# Engineering an antibody Fv against a response regulator

The target is a response regulator transcription factor from a Bacillota bacterium.

Target sequence: MKQTGGHVVSTNNRKPNCPPPEEEANSKAKLLDLLTPREKEVLSLLARGYNNNEIAACLHISKHTVKNHVSNIYHKLEMDDRTQIALLAVRHGFVKLD

Starting Fv, with heavy (HC) and light (LC) chains each numbered sequentially: VH: QVQLQESGPGLVKPSETLSLTCTVSGGPILSDDSSLGWIRQPPGKGLEWIGSIYGDGDINYNPSLKSRVTISVDTSKNQFSLKMNSMTAADTAVYYCARQSTSDGDDDDDDDDEYFSYWGQGTLVTVSS VL: QSALTQPPSVSGAPGQRVAISCTGSSANIGDRKVFHWYQQLPRTAPKLLIYGNSKRPSGVPDRFSGSQSGTSASLVITGLQPEDEADYFCQSLIPRSNAEVFGTGTKVTVL

A model of the two together, with the target as the first chain:
């Protein structure tokens, strides 16, 4: 389901551009429901810019276990870009930017 | 210092199971910062990772081989094993065991610094009737 | 086909510089940008040559150097020696499966 209501309609010479990244990011948001609770914890730390060693230290698990969680996140989200995954997580409230 | 030695049959019949053992000496078989893997190389061809077992006991397999591969460890004998079912001629290769290292004292923020630091000599396994 | 492609062969005269590419793609390697390199002398096991893109283990001469750009890596041998004639493999990781992957391999010939 696409975002509804409130979109800006240009009345003059504005023309549609490429779809905004928000539409692609919103279609990926449904895949977040496939993540386990532990994978969501990993995603939250990943979105804050933590590397795998730092995530392992925070969660008291091995680096290898973190790598497996990150791999599962990539697979379930059908994404391979850590930066884009971090942006998706921030957009959907996994990280509060204060 | 660390040494790895593969052992097992050099000849396997089609459809049978390959069973190889790697004996590790000069150090513990698993530790927090090291793991063990199996790699194979068909004659005259490149290297293919089969799978690895990590210090926490977890195992990752090559997805293309996972359905027919089992890796295990016997810490009391410092041995690490590979079983591969349903062997075919395409599985003829030199099989290596190798130790993977992570965070080898380097101060690196790289999330993936696992590399194969020590290799066994390899054992040729031929699949032929 | 491997996710990491290398030229099948390169050659150079003693003392010259050769470079070996290891080409990945974002579809396979994703954002993974760490590469390792192995040297395999004839009829021997591979030996670690470069790790973490550019680091040399003890005993590897400084004429071997590695670098990374995008989803690709390069190994450079300067001052090429006859004993450098070997096969060279890069290695990295496939993020979605956490699977190790080796490049297709490059034979270096010293003329």
């Amino acid at each position: 389901m696409k975002q509804t209501g409130g979109h800006v309609v240009s009345t003059n010479n504005r023309k549609p551009n490429c779809p905004p990244p928000e539409e692609e990011a919103n279609s990926k948001a449904k895949l977040l429901d496939l993540l386990t609770p532990r994978e969501k914890e990993v995603l939250s730390l990943l979105a804050r810019g933590y590397n795998n060693n730092e995530i392992a230290a925070c969660l008291h698990i091995s680096k290898h276990t973190v790598k497996n969680h990150v791999s599962n996140i990539y697979h379930k989200l059908e994404m391979d870009d850590r930066t884009q995954i971090a942006l998706l997580a921030v957009r959907h409230g996994f990280v509060k930017l204060d | 210092q660390v040494q790895l030695q593969e052992s097992g049959p050099g000849l396997v019949k089609p459809s049978e199971t390959l069973s190889l053992t790697c004996t590790v000496s000069g150090g513990p078989i698993l530790s927090d910062d090291s793991s063990l893997g199996w790699i194979r190389q068909p004659p005259g061809k490149g290297l293919e990772w089969i799978g690895s077992i990590y210090g926490d006991g977890d195992i990752n397999y090559n997805p293309s081989l996972k359905s027919r591969v089992t890796i295990s460890v016997d810490t009391s004998k410092n041995q690490f094993s590979l079983k591969m079912n349903s062997m075919t001629a395409a599985d003829t290769a030199v099989y290596y065991c190798a130790r993977q290292s992570t965070s080898d004292g380097d101060d690196d923020d790289d999330d993936d610094d696992e590399y194969f630091s020590y290799w066994g000599q390899g054992t040729l396994v031929t699949v032929s009737s | 086909q491997s996710a990491l492609t290398q030229p099948p062969s390169v050659s150079g005269a003693p003392g010259q510089r050769v470079a070996i590419s290891c080409t990945g793609s974002s579809a396979n390697i994703g954002d993974r940008k760490v590469f390792h390199w192995y040297q395999q002398l004839p009829r021997t096991a591979p030996k670690l040559l470069i790790y973490g893109n550019s680091k040399r283990p003890s005993g590897v001469p400084d004429r071997f150097s590695g670098s990374q750009s995008g989803t690709s890596a390069s190994l450079v041998i300067t001052g090429l020696q006859p004993e450098d004639e070997a096969d060279y493999f890069c290695q990295s990781l496939i993020p979605r499966s956490n699977a190790e992957v080796f490049g297709t391999g490059t034979k270096v010939t010293v003329l």

All structures and binding effects described here are predicted, not measured.

## The light-chain loops and HC CDR3

Variant 1 combines HC p.Asp111Gln with LC p.Arg96Ile and p.Asn98Phe. It shows reduced predicted binding. Originally, LC Arg96 forms a salt bridge with target Asp80, LC Asn98 hydrogen-bonds to target Asn68, and HC Asp111 only grazes the surface. The hydrophobic replacements cannot supply those polar bonds, which may explain the loss, but no reliable pose emerges.

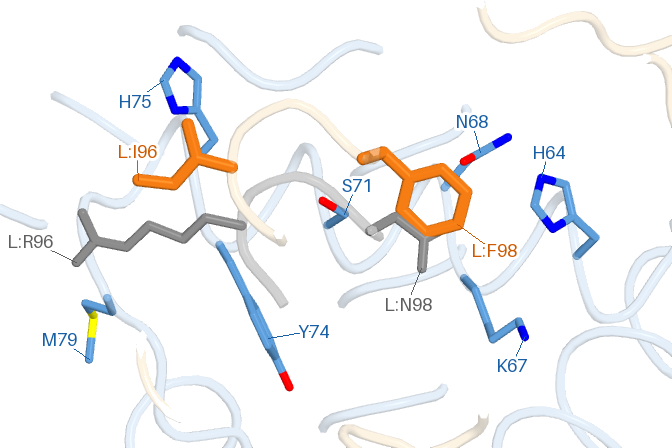
LC p.Arg96Ile and p.Asn98Phe near target Asn68 and Tyr74, with old side chains gray, new ones orange and target residues blue. In every panel, a dashed line is a polar contact in that particular model; the text goes by what most predictions agree on, which may be fewer bonds.

Variant 2 carries HC p.Glu114Asp with LC p.Arg96Lys and p.Asn98Phe. It is expected to attach less firmly than the starting design. The first two substitutions preserve charge but shorten the side chains that reach target Lys67 and Asp80, respectively, while phenylalanine replaces a hydrogen-bonding amide. Without a dependable structure, these effects cannot be separated.

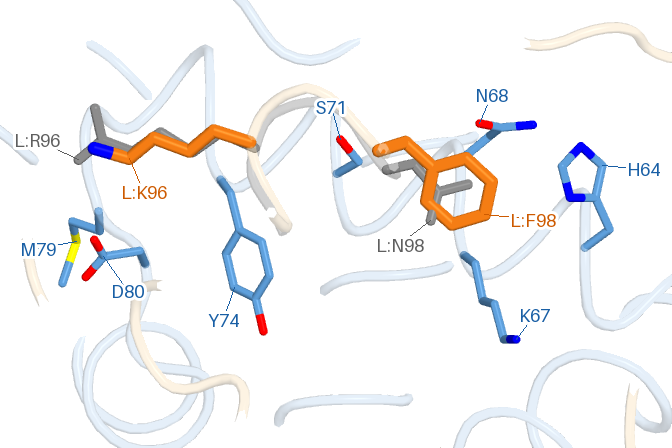
LC p.Arg96Lys and p.Asn98Phe near target Lys67, Asn68 and Asp80.

Variant 3 introduces HC p.Asp110Ile with LC p.Gly30Val and p.Leu93Ala. The combination is modelled as affinity-neutral. None of these positions makes more than a glancing contact before or after, which may explain the tolerance. Nearby, LC Asp31 loses its bonds to the target backbone, while LC Asn98 gains one at target Lys67.

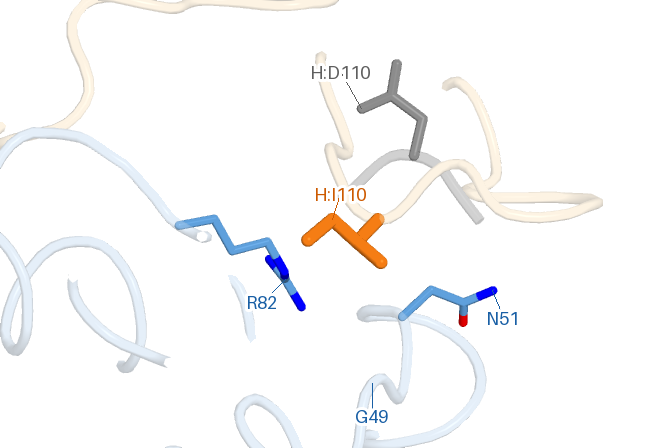
HC p.Asp110Ile near target Asn51 and Arg82, with the old binder overlaid on the new pose.

Variant 4 makes LC p.Asp31Phe, p.Arg96Lys and p.Asn98Asp. The predicted consequence for complex formation is a loss. LC Asp31 originally hydrogen-bonds to target Tyr74 and the backbone of Arg82, which a phenyl ring cannot do. That is one possible cause, although the binder's placement is uncertain and the other substitutions also alter contact residues.

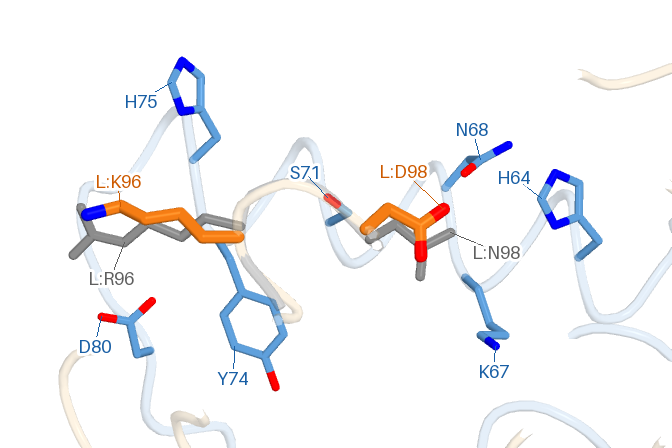
LC p.Arg96Lys and p.Asn98Asp overlaid on the earlier pose, near target Asn68, Tyr74 and Asp80.

## HC CDR2 and the surrounding loops

Variant 5 combines HC p.Asp58Phe and p.Asp109Val with LC p.Arg96Lys. Its predicted binding is essentially unchanged. LC Lys96 keeps contact with target Ser71 and Tyr74 but loses Glu78 and Asp80. HC Phe58 packs against target His64 and Asn68 without the former hydrogen bonds, and HC Val109 stays peripheral. The Asp80 salt bridge thus appears dispensable here, suggesting that lysine alone does not explain variants 2 and 4.

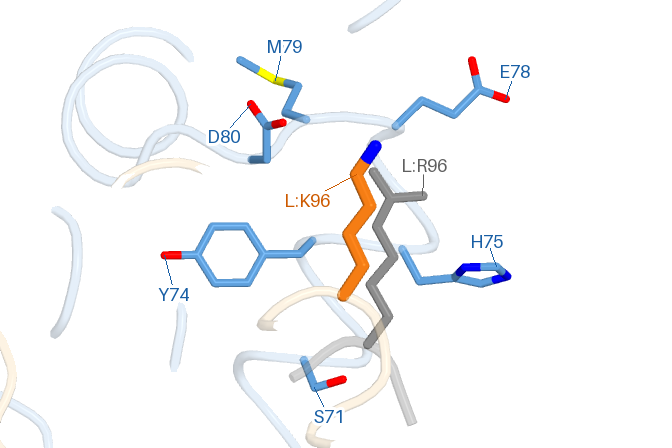
LC p.Arg96Lys near target Tyr74, Glu78 and Asp80.

Variant 6 carries HC p.Asp56Gly with LC p.Gly30Arg and p.Ser97Met. It is expected to attach about as firmly as the running best. HC Gly56 gives up hydrogen bonds to target Ser62 and Thr65, but the binder shifts and HC Asp58 takes over those partners, perhaps compensating. LC Met97 retains the bond to target Ser71, which uses the binder's backbone.

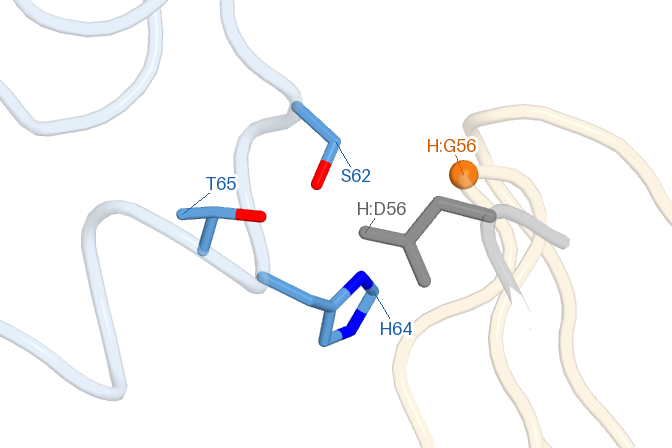
HC p.Asp56Gly near target Ser62, His64 and Thr65.

Variant 7 introduces HC p.Tyr54Asn with LC p.Gly30His and p.Arg96Trp. Together they are computed to reduce affinity. The binder gives up the HC Tyr54 ring that rests against target His64, along with the LC Arg96 charge facing target Glu78 and Asp80. Either could matter, but the complex is too uncertain to reveal new contacts.

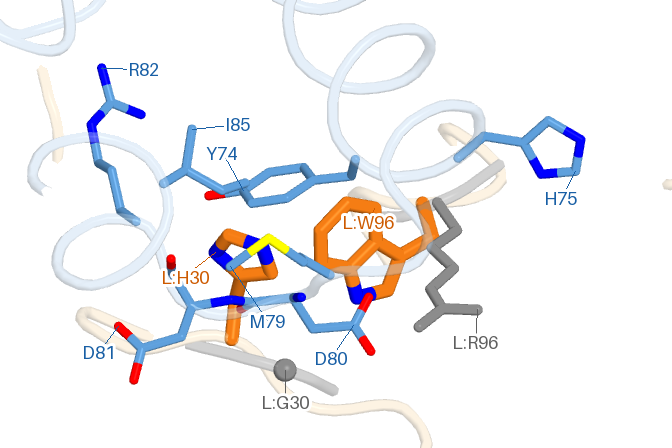
LC p.Arg96Trp and p.Gly30His overlaid on the earlier pose, near target Tyr74 and Asp80.

Variant 8 makes HC p.Tyr54Met with LC p.Gly30Thr and p.Pro95Met. The result is a predicted loss in complex formation. Flexible methionines replace rings that lie against target His64 (HC Tyr54) and Tyr74 (LC Pro95). They may fit those surfaces less well, although no trustworthy pose is available to identify the responsible substitution.

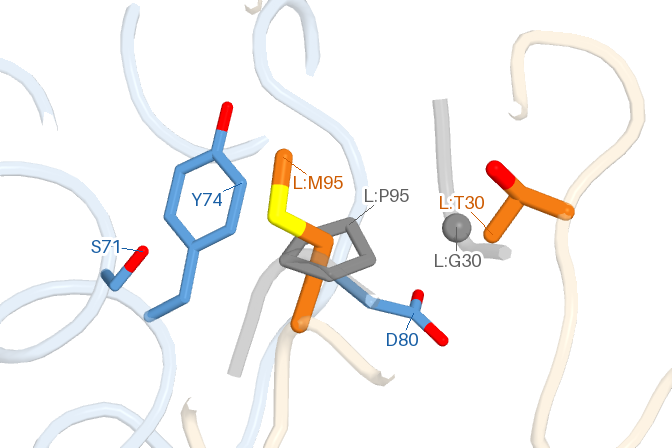
LC p.Pro95Met and p.Gly30Thr near target Ser71, Tyr74 and Asp80.

Variant 9 combines HC p.Asp58Tyr and p.Asp109Glu with LC p.Ser26Asn. It shows about the same predicted binding. Like the aspartate it replaces, HC Tyr58 lies against target His64 and hydrogen-bonds to Asn68; the other substituted residues remain marginal. Together with variant 5, this suggests that HC position 58 accommodates an aromatic ring without clear benefit.

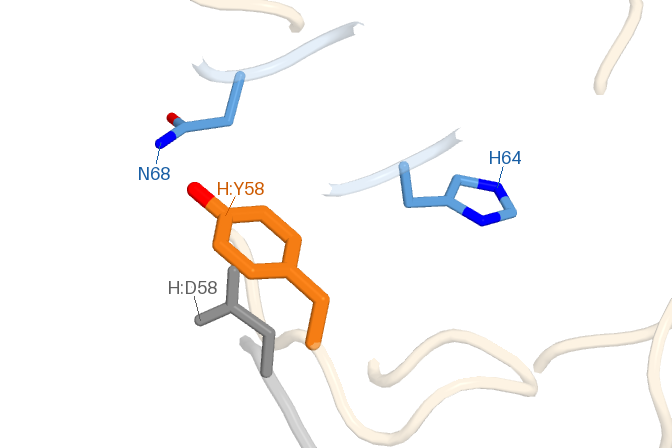
HC p.Asp58Tyr near target His64 and Asn68.

Variant 10 carries HC p.Asp109His and p.Glu114Trp with LC p.Asn98Ser. The binder is expected to attach less firmly. Target Lys67 originally pairs with HC Glu114 and rests against LC Asn98. Tryptophan removes the complementary charge and serine offers less packing surface, a plausible explanation that lacks a reliable structure to support it.

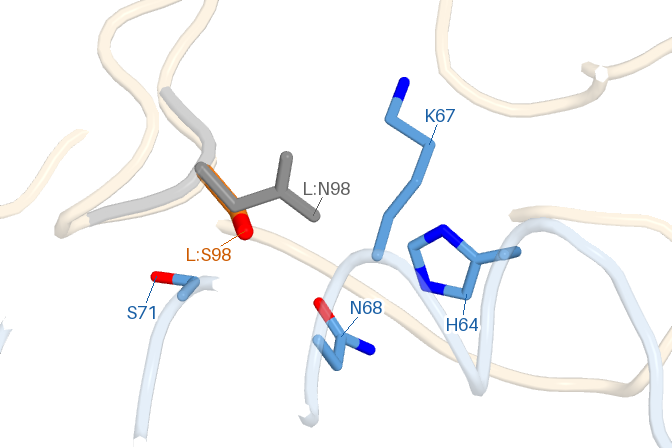
LC p.Asn98Ser overlaid on the earlier pose, near target Lys67, Asn68 and Ser71.

Variant 11 introduces HC p.Tyr54Phe and p.Asn60Glu with LC p.Ala27Gly. The set is predicted to be affinity-neutral. HC Phe54 still meets target His64, so the tyrosine hydroxyl seems unnecessary. HC position 60 exchanges its hydrogen bond to target Asn68 for packing against His64, and LC position 27 still only brushes target Asp80.

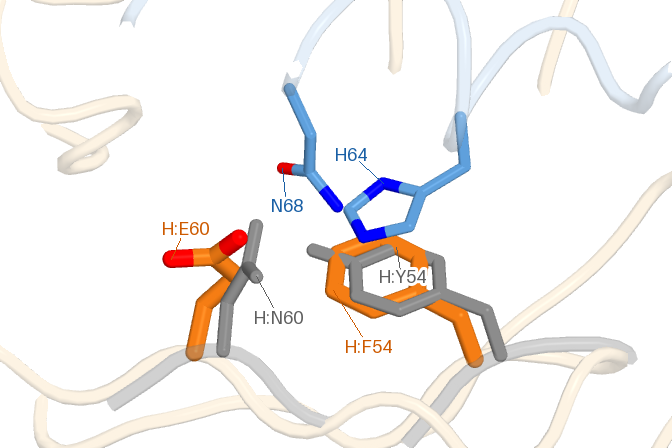
HC p.Asn60Glu and p.Tyr54Phe near target His64 and Asn68.

Variant 12 makes HC p.Tyr54Pro, p.Asn60His and p.Asp111Val. These make no appreciable difference to modelled complex formation. HC Pro54 maintains packing against target His64, so an aromatic ring is apparently not essential. HC His60 and Asp58 lose their hydrogen bonds to the target, perhaps offset by HC Val111 settling against target Asn52 and new bonds from HC Asp56. The starting design remains the running best.

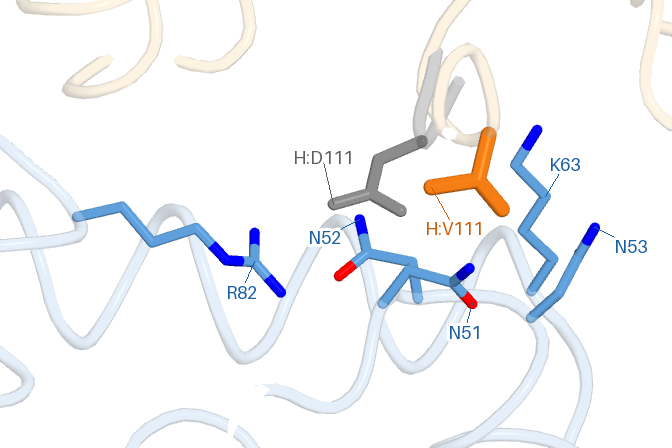
HC p.Asp111Val near target Asn51, Asn52 and Lys63.

## The surface from target Lys67 to Gln84

Variant 13 combines HC p.Asp111Leu and p.Asp112Glu with LC p.Asn98Trp. It shows weaker predicted binding. HC Asp112 and LC Asn98 both originally contact target Lys67, the former through a salt bridge. A longer acid and a bulky indole might crowd this site, but the binder cannot be placed with confidence.

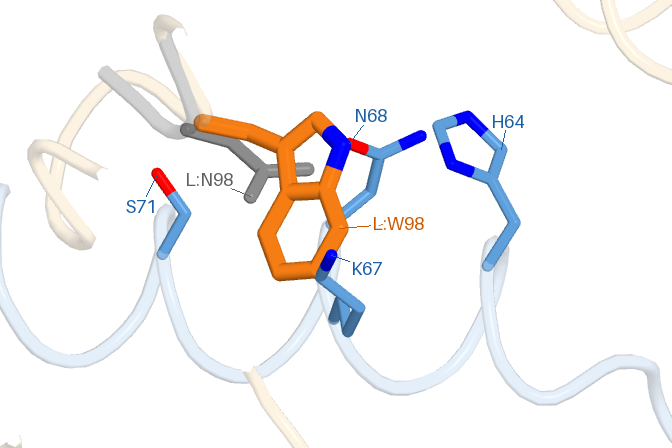
LC p.Asn98Trp overlaid on the earlier pose, near target Lys67, Asn68 and Ser71.

Variant 14 carries HC p.Ser35Glu and p.Ile59Thr with LC p.Asp31Ser. It is expected to attach more firmly and becomes the running best. LC Asp31, despite its hydrogen bonds, places a negative charge near target Asp81. The neutral serine packs against that residue and bonds to the backbone of target Asp80. Relief of repulsion is a reasonable inference, although the HC substitutions, which make no steady contact, could contribute indirectly. HC Asp113 also replaces HC Asp112 in pairing with target Lys67.

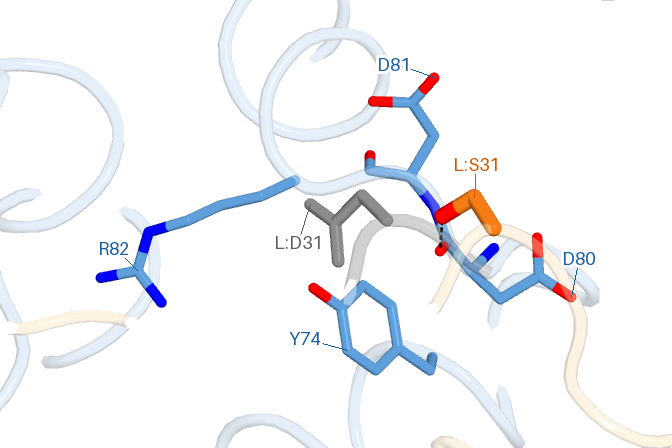
LC p.Asp31Ser near target Tyr74, Asp80, Asp81 and Arg82.

Variant 15 introduces HC p.Thr102Asp and p.Gly105Asn with LC p.Asn98Leu. The combination is predicted to enhance affinity over variant 14 and is carried forward. In variant 14, LC Asn98 bonds only to the backbone of target Lys67; leucine instead packs along helical Lys67, Asn68 and Ser71. A medium-sized aliphatic group may fit better than the aromatic or small polar replacements tried earlier. However, the background differs, and the HC substitutions may help without lasting target contact.

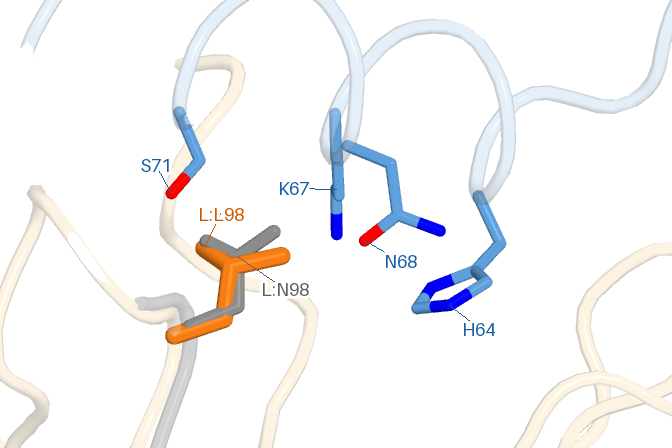
LC p.Asn98Leu near target Lys67, Asn68 and Ser71.

Variant 16 makes LC p.Ile29Pro, p.Lys33Tyr and p.Pro95Arg. The predicted consequence for complex formation is a large gain, making this the running best. Previously unengaged positions join the interface: the LC Pro29 backbone bonds to target Gln84, and LC Tyr33 lies against target Asp80. LC Arg95 preserves contacts with target Ser71 and Tyr74 and adds a bond to the Asp80 backbone. Its charge plausibly suits this acidic loop, though no substitution is tested alone. HC Asp110 and Asp111 also gain contacts with target Arg82 and Tyr74, respectively.

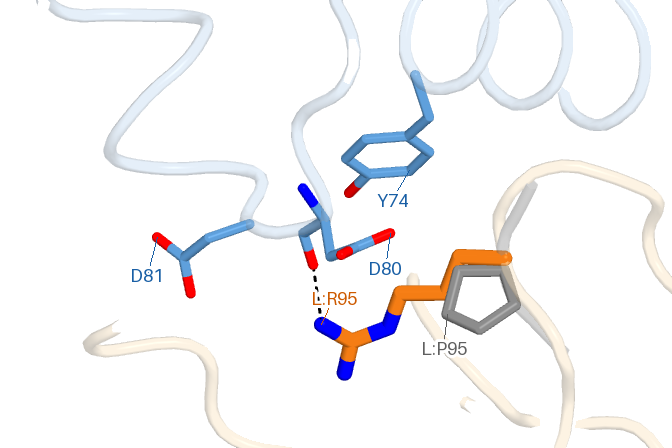
LC p.Pro95Arg near target Tyr74, Asp80 and Asp81.

Variant 17 combines HC p.Glu35Ser and p.Ser101Asp with LC p.Arg32Asn. It shows predicted binding similar to variant 16 and is not retained. Neither HC position contacts the target steadily, and LC position 32 only skims target Asp81 in either form. New salt bridges from HC Asp102 and Asp111 may be balanced by lost packing at HC Asp110. The reversion suggests that HC Glu35 is not essential.

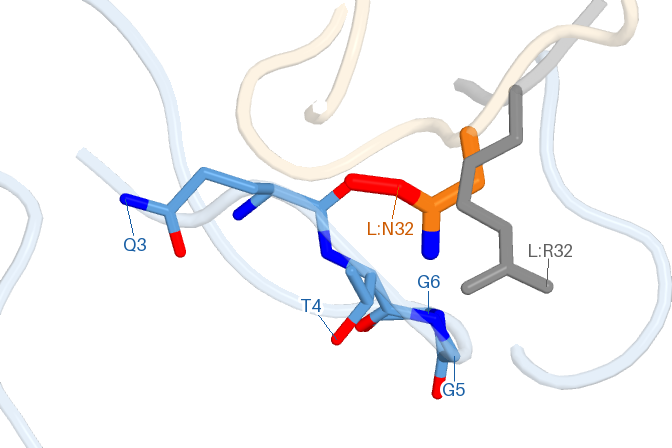
LC p.Arg32Asn with target Gln3, Thr4, Gly5 and Gly6.

Variant 18 carries HC p.Asp106Gln and p.Asp111Leu with LC p.Arg32Leu. It is expected to attach about as firmly as the running best, which stays in place. HC Leu111 trades a hydrogen bond to target Tyr74 for packing against Lys67, Val70, Ser71 and Tyr74, while HC Asp110 rearranges its contacts. The other substitutions remove only faint contacts. The gains and losses appear to cancel.

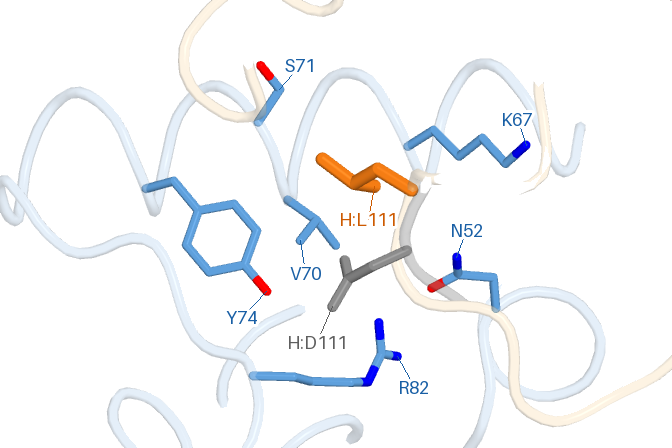
HC p.Asp111Leu near target Lys67, Val70, Ser71 and Tyr74.

## The whole interface

Variant 16 is the overall best, with a confidently modelled interface and far better predicted binding than the start. It carries HC p.Ser35Glu, p.Ile59Thr, p.Thr102Asp and p.Gly105Asn, and LC p.Ile29Pro, p.Asp31Ser, p.Lys33Tyr, p.Pro95Arg and p.Asn98Leu.

Final sequence: VH: QVQLQESGPGLVKPSETLSLTCTVSGGPILSDDSELGWIRQPPGKGLEWIGSIYGDGDTNYNPSLKSRVTISVDTSKNQFSLKMNSMTAADTAVYYCARQSDSDNDDDDDDDDEYFSYWGQGTLVTVSS VL: QSALTQPPSVSGAPGQRVAISCTGSSANPGSRYVFHWYQQLPRTAPKLLIYGNSKRPSGVPDRFSGSQSGTSASLVITGLQPEDEADYFCQSLIRRSLAEVFGTGTKVTVL

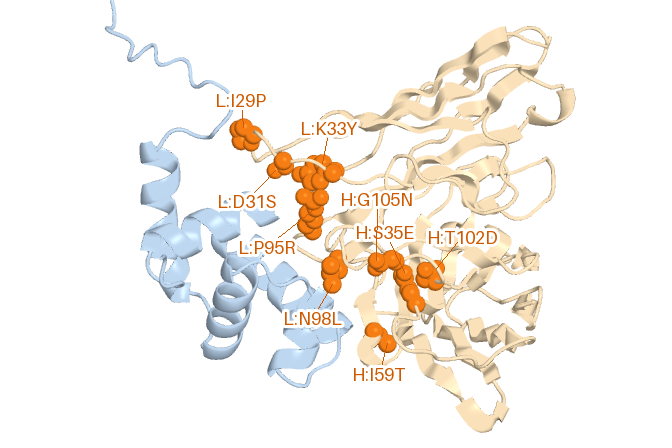
The final complex, with the target pale blue, the binder pale orange and side chains that differ from the start as orange spheres.

The predictions favor a binder that matches the target's local charges. Facing target Glu78 to Asp81, they favor LC Arg95 and Arg96, a small neutral residue at LC 31, and the accompanying LC Pro29 and Tyr33. Along the target helix, the backbone of LC 95 to 97 holds Ser71, and leucine is the preferred side chain tried at LC 98. Acidic HC Asp110, Asp113 and Glu114 complement the target's basic Arg82, Lys63 and Lys67. HC 54, 56 and 58 supply packing and hydrogen bonds around target His64 but tolerate several replacements.

The predictions argue against an acid beside target Asp81, aromatic bulk at LC 98, hydrophobic replacements at LC 96 and disturbing HC Glu114. Because every variant changes several residues, each of these preferences remains an inference.